Mutations in a nanobody directed at a T9SS type A sorting domain-containing protein

The site posed a problem of mixed chemistry: its strands placed aromatic and aliphatic side chains (Y28, V37, I76) among hydroxyls (S39, T74, T75) and a lysine (K72), while adjoining loops carried acids (D34, D80). A binder had to cover the nonpolar patches while accommodating the polar groups. The target came from a Rhodothermaceae bacterium, and the sequence may represent one domain. All structures and binding effects were computed rather than measured.

Target sequence: MKIQFRLRSPTGSEETPENGKTDLLGNYPNPFTDATVISYQVGRPSHIVLEVFNTLGQSVRTLADHHHPAGKHTTILNADGLSTGTNSYRLTGDEIAKRTLQYLGK

Starting nanobody: EVQLVESGGGLVQPGGSLRLSCAASGYTSSILANGWYRQAPGKGREFVAAITDSGQTGYADSVKGRFTISRDNSKNTVYLQMNSLRAEDTAVYYCAADIDGPDGRWYWGQGTQVTVSS

Predicted structure:
Amino acid sequence: MKIQFRLRSPTGSEETPENGKTDLLGNYPNPFTDATVISYQVGRPSHIVLEVFNTLGQSVRTLADHHHPAGKHTTILNADGLSTGTNSYRLTGDEIAKRTLQYLGK
Amino acid sequence: EVQLVESGGGLVQPGGSLRLSCAASGYTSSILANGWYRQAPGKGREFVAAITDSGQTGYADSVKGRFTISRDNSKNTVYLQMNSLRAEDTAVYYCAADIDGPDGRWYWGQGTQVTVSS
Repeated sequence: MKIQFRLRSPTGSEETPENGKTDLLGNYPNPFTDATVISYQVGRPSHIVLEVFNTLGQSVRTLADHHHPAGKHTTILNADGLSTGTNSYRLTGDEIAKRTLQYLGK
Repeated sequence: EVQLVESGGGLVQPGGSLRLSCAASGYTSSILANGWYRQAPGKGREFVAAITDSGQTGYADSVKGRFTISRDNSKNTVYLQMNSLRAEDTAVYYCAADIDGPDGRWYWGQGTQVTVSS
């Protein structure tokens, strides 16, 4: 078989044509007390790391650390172990994006 | 556009159970997460539970162990099983959906009343 012949992906897409760039879309609710839903875009199939940092800049949670297909994704951040106040979260993939979130405390 | 309709609310005694349903219609293939929120008289709307399209769940601390969110994709329906109900669970319960779109906007149902009283 000749190697210059590239078969289409089993998913049937160019992996990224209808998707925006890898980025964080935000979290809801914000501010929050118990849990919040984080939404993010993956521009093309890639390994995604999504981490949460406390108010001191320490990594306290990893919400994703695996391969993602292109498209929009959601995950839930539970407040257990977070500091009251402004925390941050970072998406690392083919792009890097960072946002803050407001945890109101209990 | 997505339309969300809650049902299953009512009057129940403390310690009782109810199952809320949220039927989604319209462009439901774009729903990435569903949630339940509640609002008691004179209070703001508070988070109760959420479920993602991958099945991850999260709960308010006040309902953990008593409430269970679930999703039946074949029926485009999200459920909230509420057990061991207490007077403080009295509220209007709203279902919500995070729709695949440019800004991650959430859509809401009109709500269903849950009243827990002896």

Numbering was sequential along each chain, without an antibody scheme. The starting nanobody served as the first running best, and every mutation was made in the binder.

Round 1. The mutations were T to H at position 57 and D to N at position 100. T57 (CDR2) had grazed target I76 and N78, and D100 (CDR3) had formed a salt bridge with target K72. Predicted binding dropped. H57 remained peripheral and neutral N100 only brushed K72, so the lost charge pair was a plausible, though unisolated, cause.

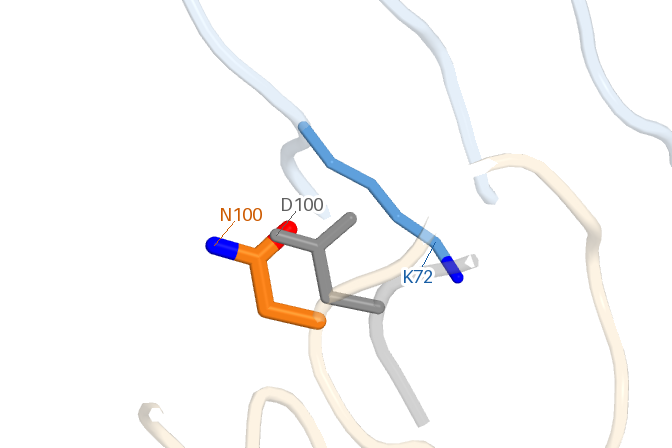
D to N at position 100 beside target K72, with the old side chain gray, the new one orange and target residues blue. Each close-up shows one of several predicted models, with close polar atoms joined by dashes; some don't hold up in repeat predictions, and the text doesn't count them.

Round 2. T57, at the fringe of target I76 and N78, was changed alone, T to M. In silico, this looked like a downgrade. No reliable pose emerged, and the slight original contacts did not explain why.

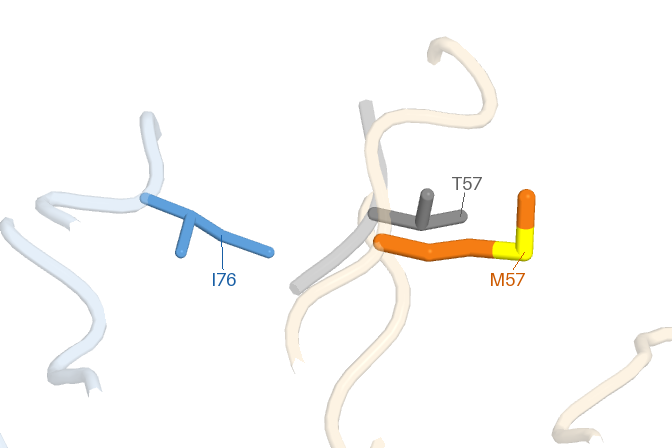
T to M at position 57, with target I76.

Round 3. D to Y at position 100 was combined with G to E at position 101. Both residues had engaged target K72, by a salt bridge and a backbone hydrogen bond respectively. The predicted direction of binding was downward. The variant could not be placed confidently; an acid moved one position along apparently did not replace the original arrangement.

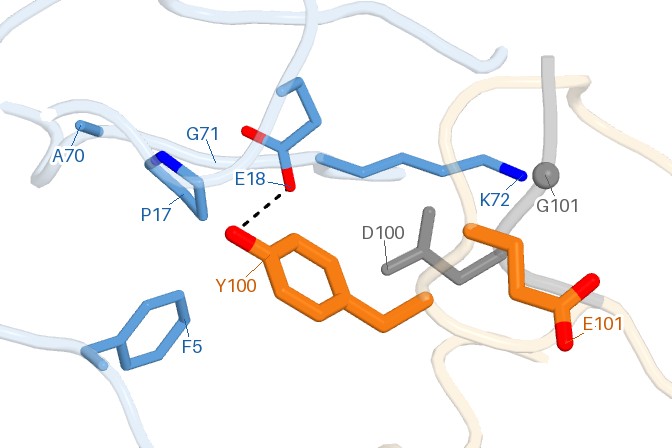
D to Y at position 100 and G to E at position 101, with target residues including E18, G71 and K72.

Round 4. G to R at position 58 accompanied D to W at position 100. G58 had lain at the edge of target I76 and N78, and D100 had paired with target K72. Relative to the running best, the variant was predicted to bind far worse. Its pose was uncertain. Crowding by arginine and loss of the salt bridge could each have contributed.

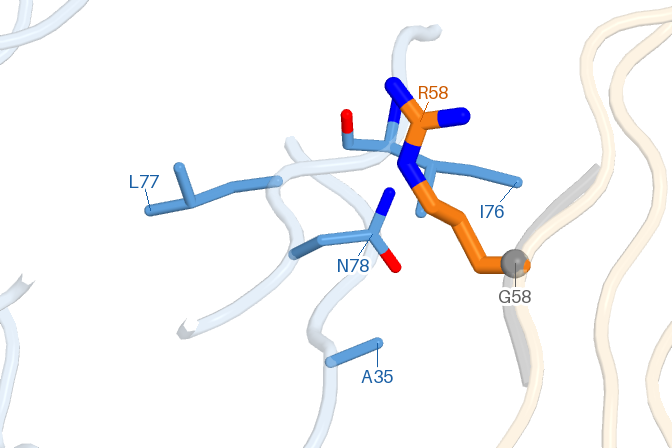
G to R at position 58, laid onto the earlier design's pose, with target A35, I76, L77 and N78.

Round 5. D to W at position 100 was paired with W to E at position 106. D100 had held target K72, and W106 had rested against target Y28 and V37. Modelled binding fell, and no dependable pose was found. Besides removing the salt bridge, the pair offered a carboxylate to a nonpolar patch, probably a poor match.

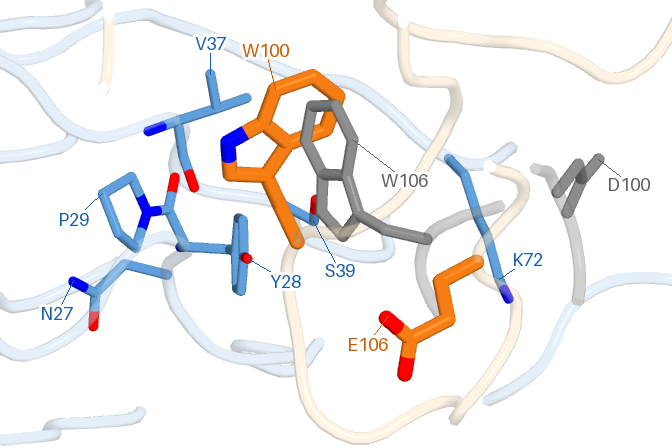
D to W at position 100 and W to E at position 106, laid onto the earlier design's pose, with target residues including Y28, V37 and K72.

Round 6. The mutation was I to W at position 51, a CDR2 residue that had scarcely reached target I76. The computation suggested a poorer binder, with no settled pose. This position usually faces the nanobody core, where an indole might have distorted the loop.

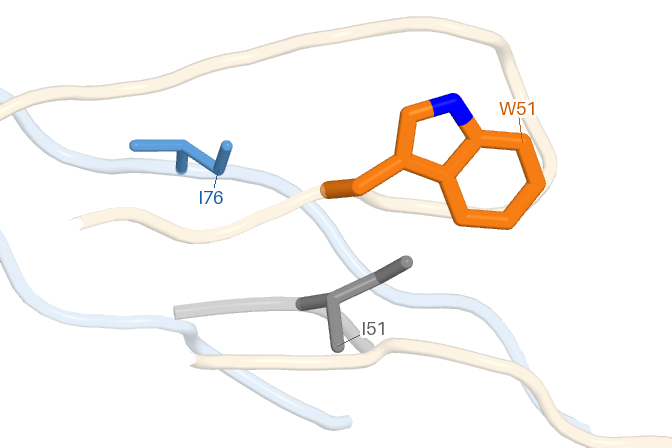
I to W at position 51, with target I76.

Round 7. Q to E at position 56 came with G to T at position 58. Q56 had packed against target T75 and I76, hydrogen-bonding to T75 and the I76 backbone; G58 had made only glancing contact. Predicted binding moved sharply downward, and the pose was unresolved. Glutamate lacks the amide's donor group and threonine adds branched bulk, so either could have been responsible.

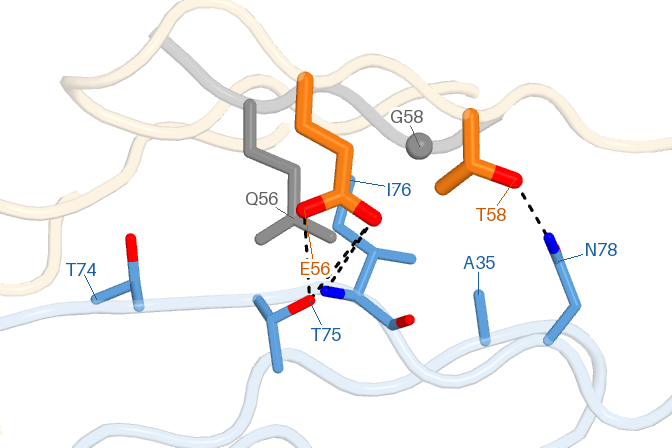
Q to E at position 56 and G to T at position 58, with target A35, T74, T75, I76 and N78.

Round 8. I51, marginally in contact with target I76, was revisited as I to F. The variant was expected to bind worse than the running best and lacked a trustworthy pose. Together with round 6, this suggested little room for an aromatic ring there.

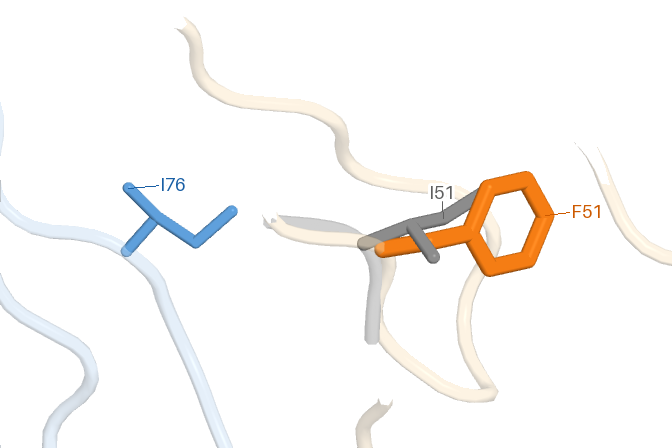
I to F at position 51, with target I76.

Round 9. The mutations were S to G at position 29 and G to A at position 58. S29 (CDR1) had no stable target contact, and G58 had skirted target I76 and N78. Predicted binding rose, and both mutations entered the running best. G29 still made no steady contact, whereas A58 packed against I76. Binder F47 gained packing on target D34, while binder T52 and D61 lost theirs on target T74 and D34 respectively. The methyl group plausibly filled a small gap, although an indirect effect of G29 remained possible.

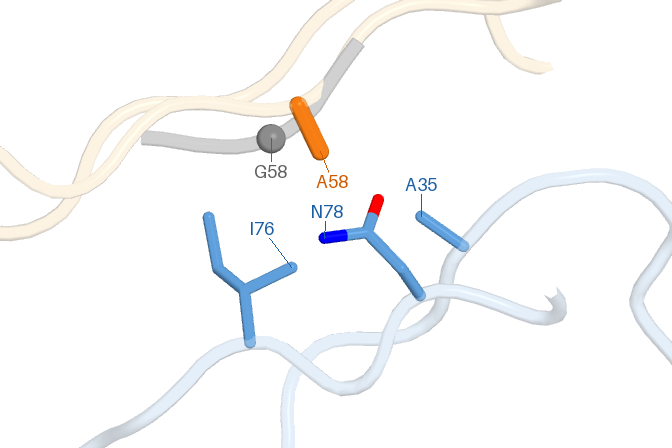
G to A at position 58, with target A35, I76 and N78.

Round 10. L to F at position 32 was combined with Q to N at position 56. L32 (CDR1) had packed against target K72 and T74, with a backbone hydrogen bond to T74; Q56 had hydrogen-bonded to target T75 and I76. In silico, the pair looked like a step down. The pose shifted, and F32 kept the hydrogen bond and K72 contact but lost the packing on T74. N56, a methylene shorter, formed neither hydrogen bond, probably for lack of reach.

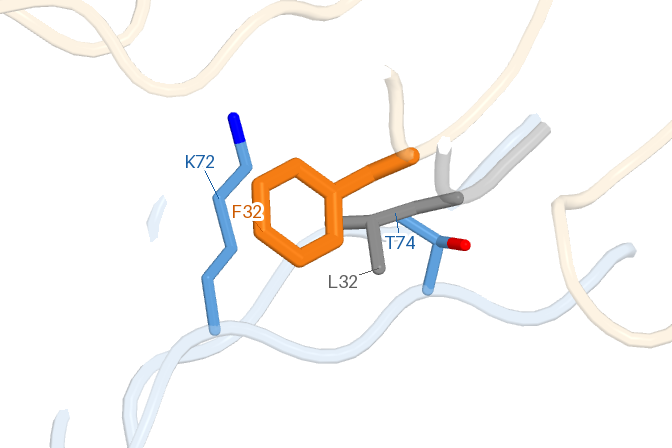
L to F at position 32, with target K72 and T74.

Round 11. A to Y at position 33 accompanied T to G at position 52. A33 had lightly touched target V37 and T74, and T52 had packed against target T75 and I76. The predicted trend was steeply downward, with no credible pose. Tyrosine may have crowded the strands, while glycine removed a packing side chain.

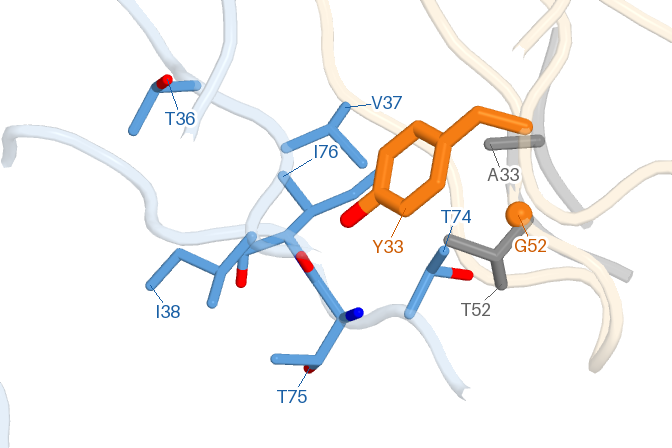
A to Y at position 33 and T to G at position 52, laid onto the earlier design's pose, with target residues including V37, T74, T75 and I76.

Round 12. A to G at position 50 was paired with D to V at position 100. A50 had grazed target V37 and I76, and D100 had paired with target K72. The variant was predicted to bind much worse than the running best, and its placement was uncertain. Valine could not preserve the salt bridge, but the glycine may also have mattered.

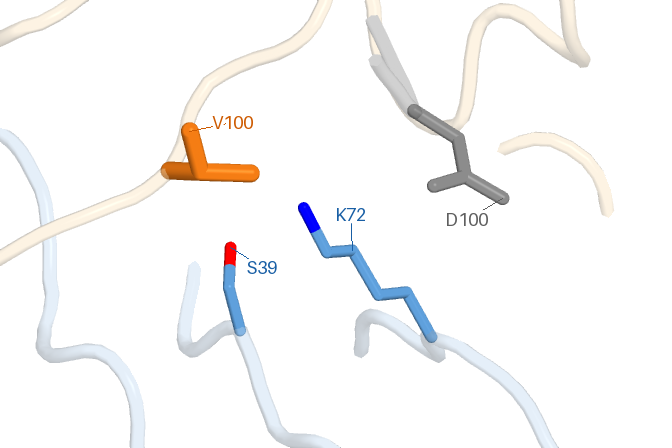
D to V at position 100, laid onto the earlier design's pose, with target S39 and K72.

Round 13. The mutation was Y to M at position 59, which had only skimmed target D34. Predicted binding stayed about level, and the running best was retained. M59 was equally peripheral, suggesting that the ring contributed little to the interface.

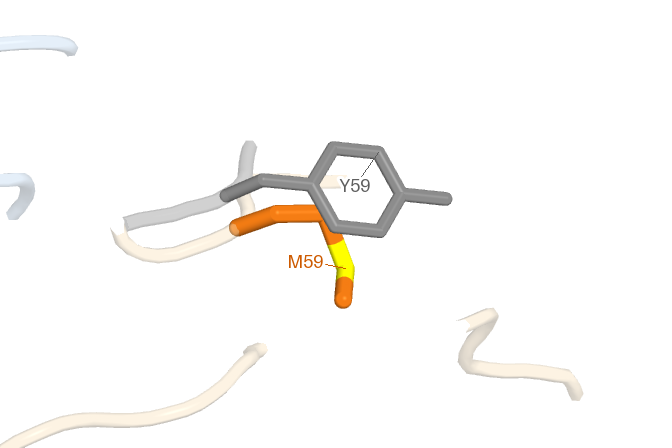
Y to M at position 59, with no target residue near enough to be drawn.

Round 14. L to F at position 32 was tested alone, where leucine had contacted target K72 and T74. In silico, it looked like an upgrade, and it joined the running best. The pose shifted, with F32 keeping both packing contacts and the backbone hydrogen bond to T74. The broader ring may have better covered the lysine's aliphatic stem. The comparison also traced the predicted loss in round 10 to N56.

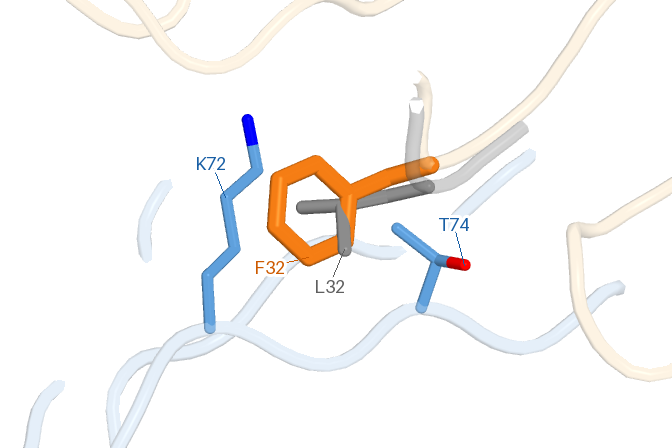
L to F at position 32, with target K72 and T74.

Round 15. A to V at position 58 came with I to M at position 99. A58 had packed against target I76, and I99 had brushed target K72. The computed direction of binding was downward. The pose moved, V58 reached target A35 as well as I76, binder W108 gained a hydrogen bond to target Y28, and M99 stayed marginal. These added contacts did not explain the decline.

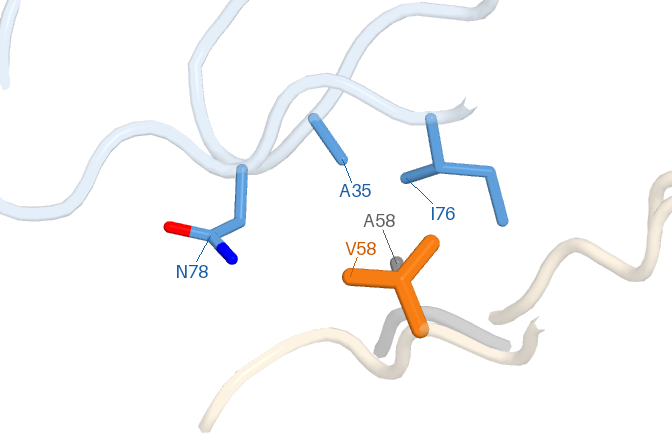
A to V at position 58, with target A35, I76 and N78.

Round 16. The mutations were D to L at position 98 and G to L at position 104, both in CDR3. D98 had hydrogen-bonded to target S39 and, in the current pose, formed a salt bridge with target K72, which G104 barely reached. The variant was predicted to bind far better and became the running best. In a shifted pose, L98 lightly touched target V37, S39 and T74, L104 packed against K72, and binder D100 regained its packing and salt bridge with K72. Nonpolar cover for the lysine's stem, with one acid at its tip, may have suited the site, but neither leucine was tested alone.

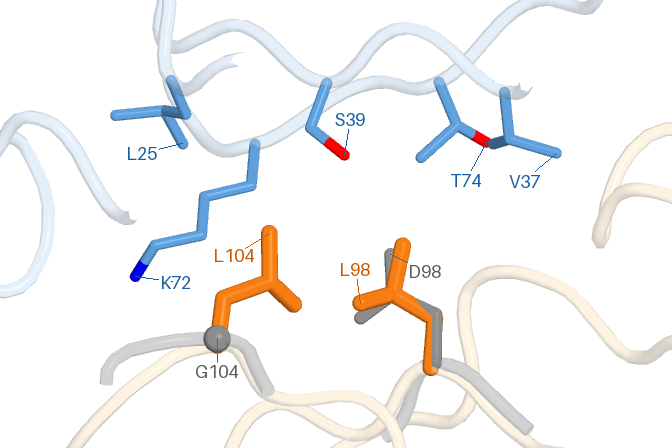
D to L at position 98 and G to L at position 104, with target L25, V37, S39, K72 and T74.

Round 17. A to F at position 33 was combined with T to M at position 57. The old residues had grazed target V37 and I76 respectively. Predicted binding dropped steeply. F33 packed against V37, M57 remained peripheral, and binder Y37 lost its packing on target P29. The ring may have wedged the surfaces apart, although M57 had also been unfavorable alone.

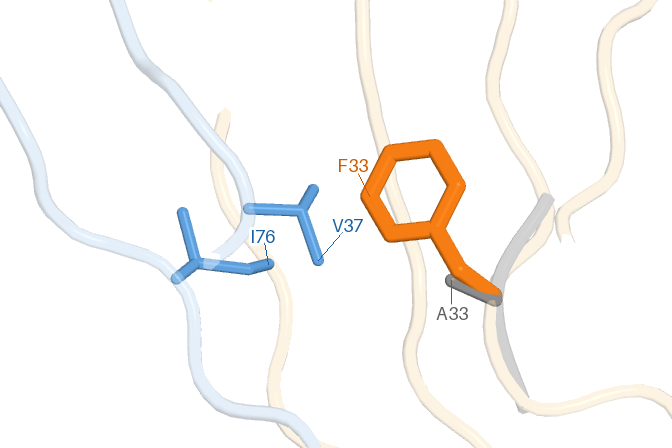
A to F at position 33, with target V37 and I76.

The overall best was the round 16 design, carrying G29, F32, A58, L98 and L104. It had a confidently modelled interface and was predicted to bind far better than the start.

Final nanobody: EVQLVESGGGLVQPGGSLRLSCAASGYTGSIFANGWYRQAPGKGREFVAAITDSGQTAYADSVKGRFTISRDNSKNTVYLQMNSLRAEDTAVYYCAALIDGPDLRWYWGQGTQVTVSS

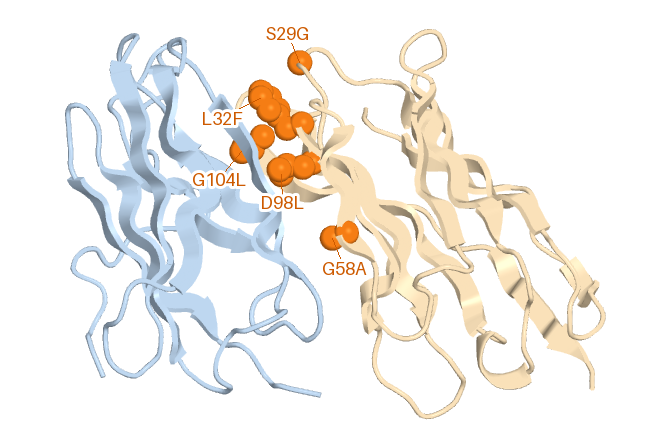
The final complex, with the target pale blue, the binder pale orange and side chains that differ from the start as orange spheres.

The predictions favored surrounding target K72 with nonpolar side chains at binder positions 32 and 104 and an acid at 100, with leucine at 98 and a backbone hydrogen bond from 32 to target T74. Along target T75 and I76, they favored a full-length amide at binder position 56, threonine at 52 and a small methyl group at 58. Binder aromatics Y37, W106 and W108 covered target Y28, while binder F47, A60 and D61 met target D34; D61 also paired with target K106, despite lying near the acids D34 and D80. The predictions disfavored aromatics at binder position 51, methionine at 57 and a shortened amide at 56. On evidence from paired mutations only, they also argued against rings at 33, anything larger than alanine at 58, and replacing binder D100 or W106.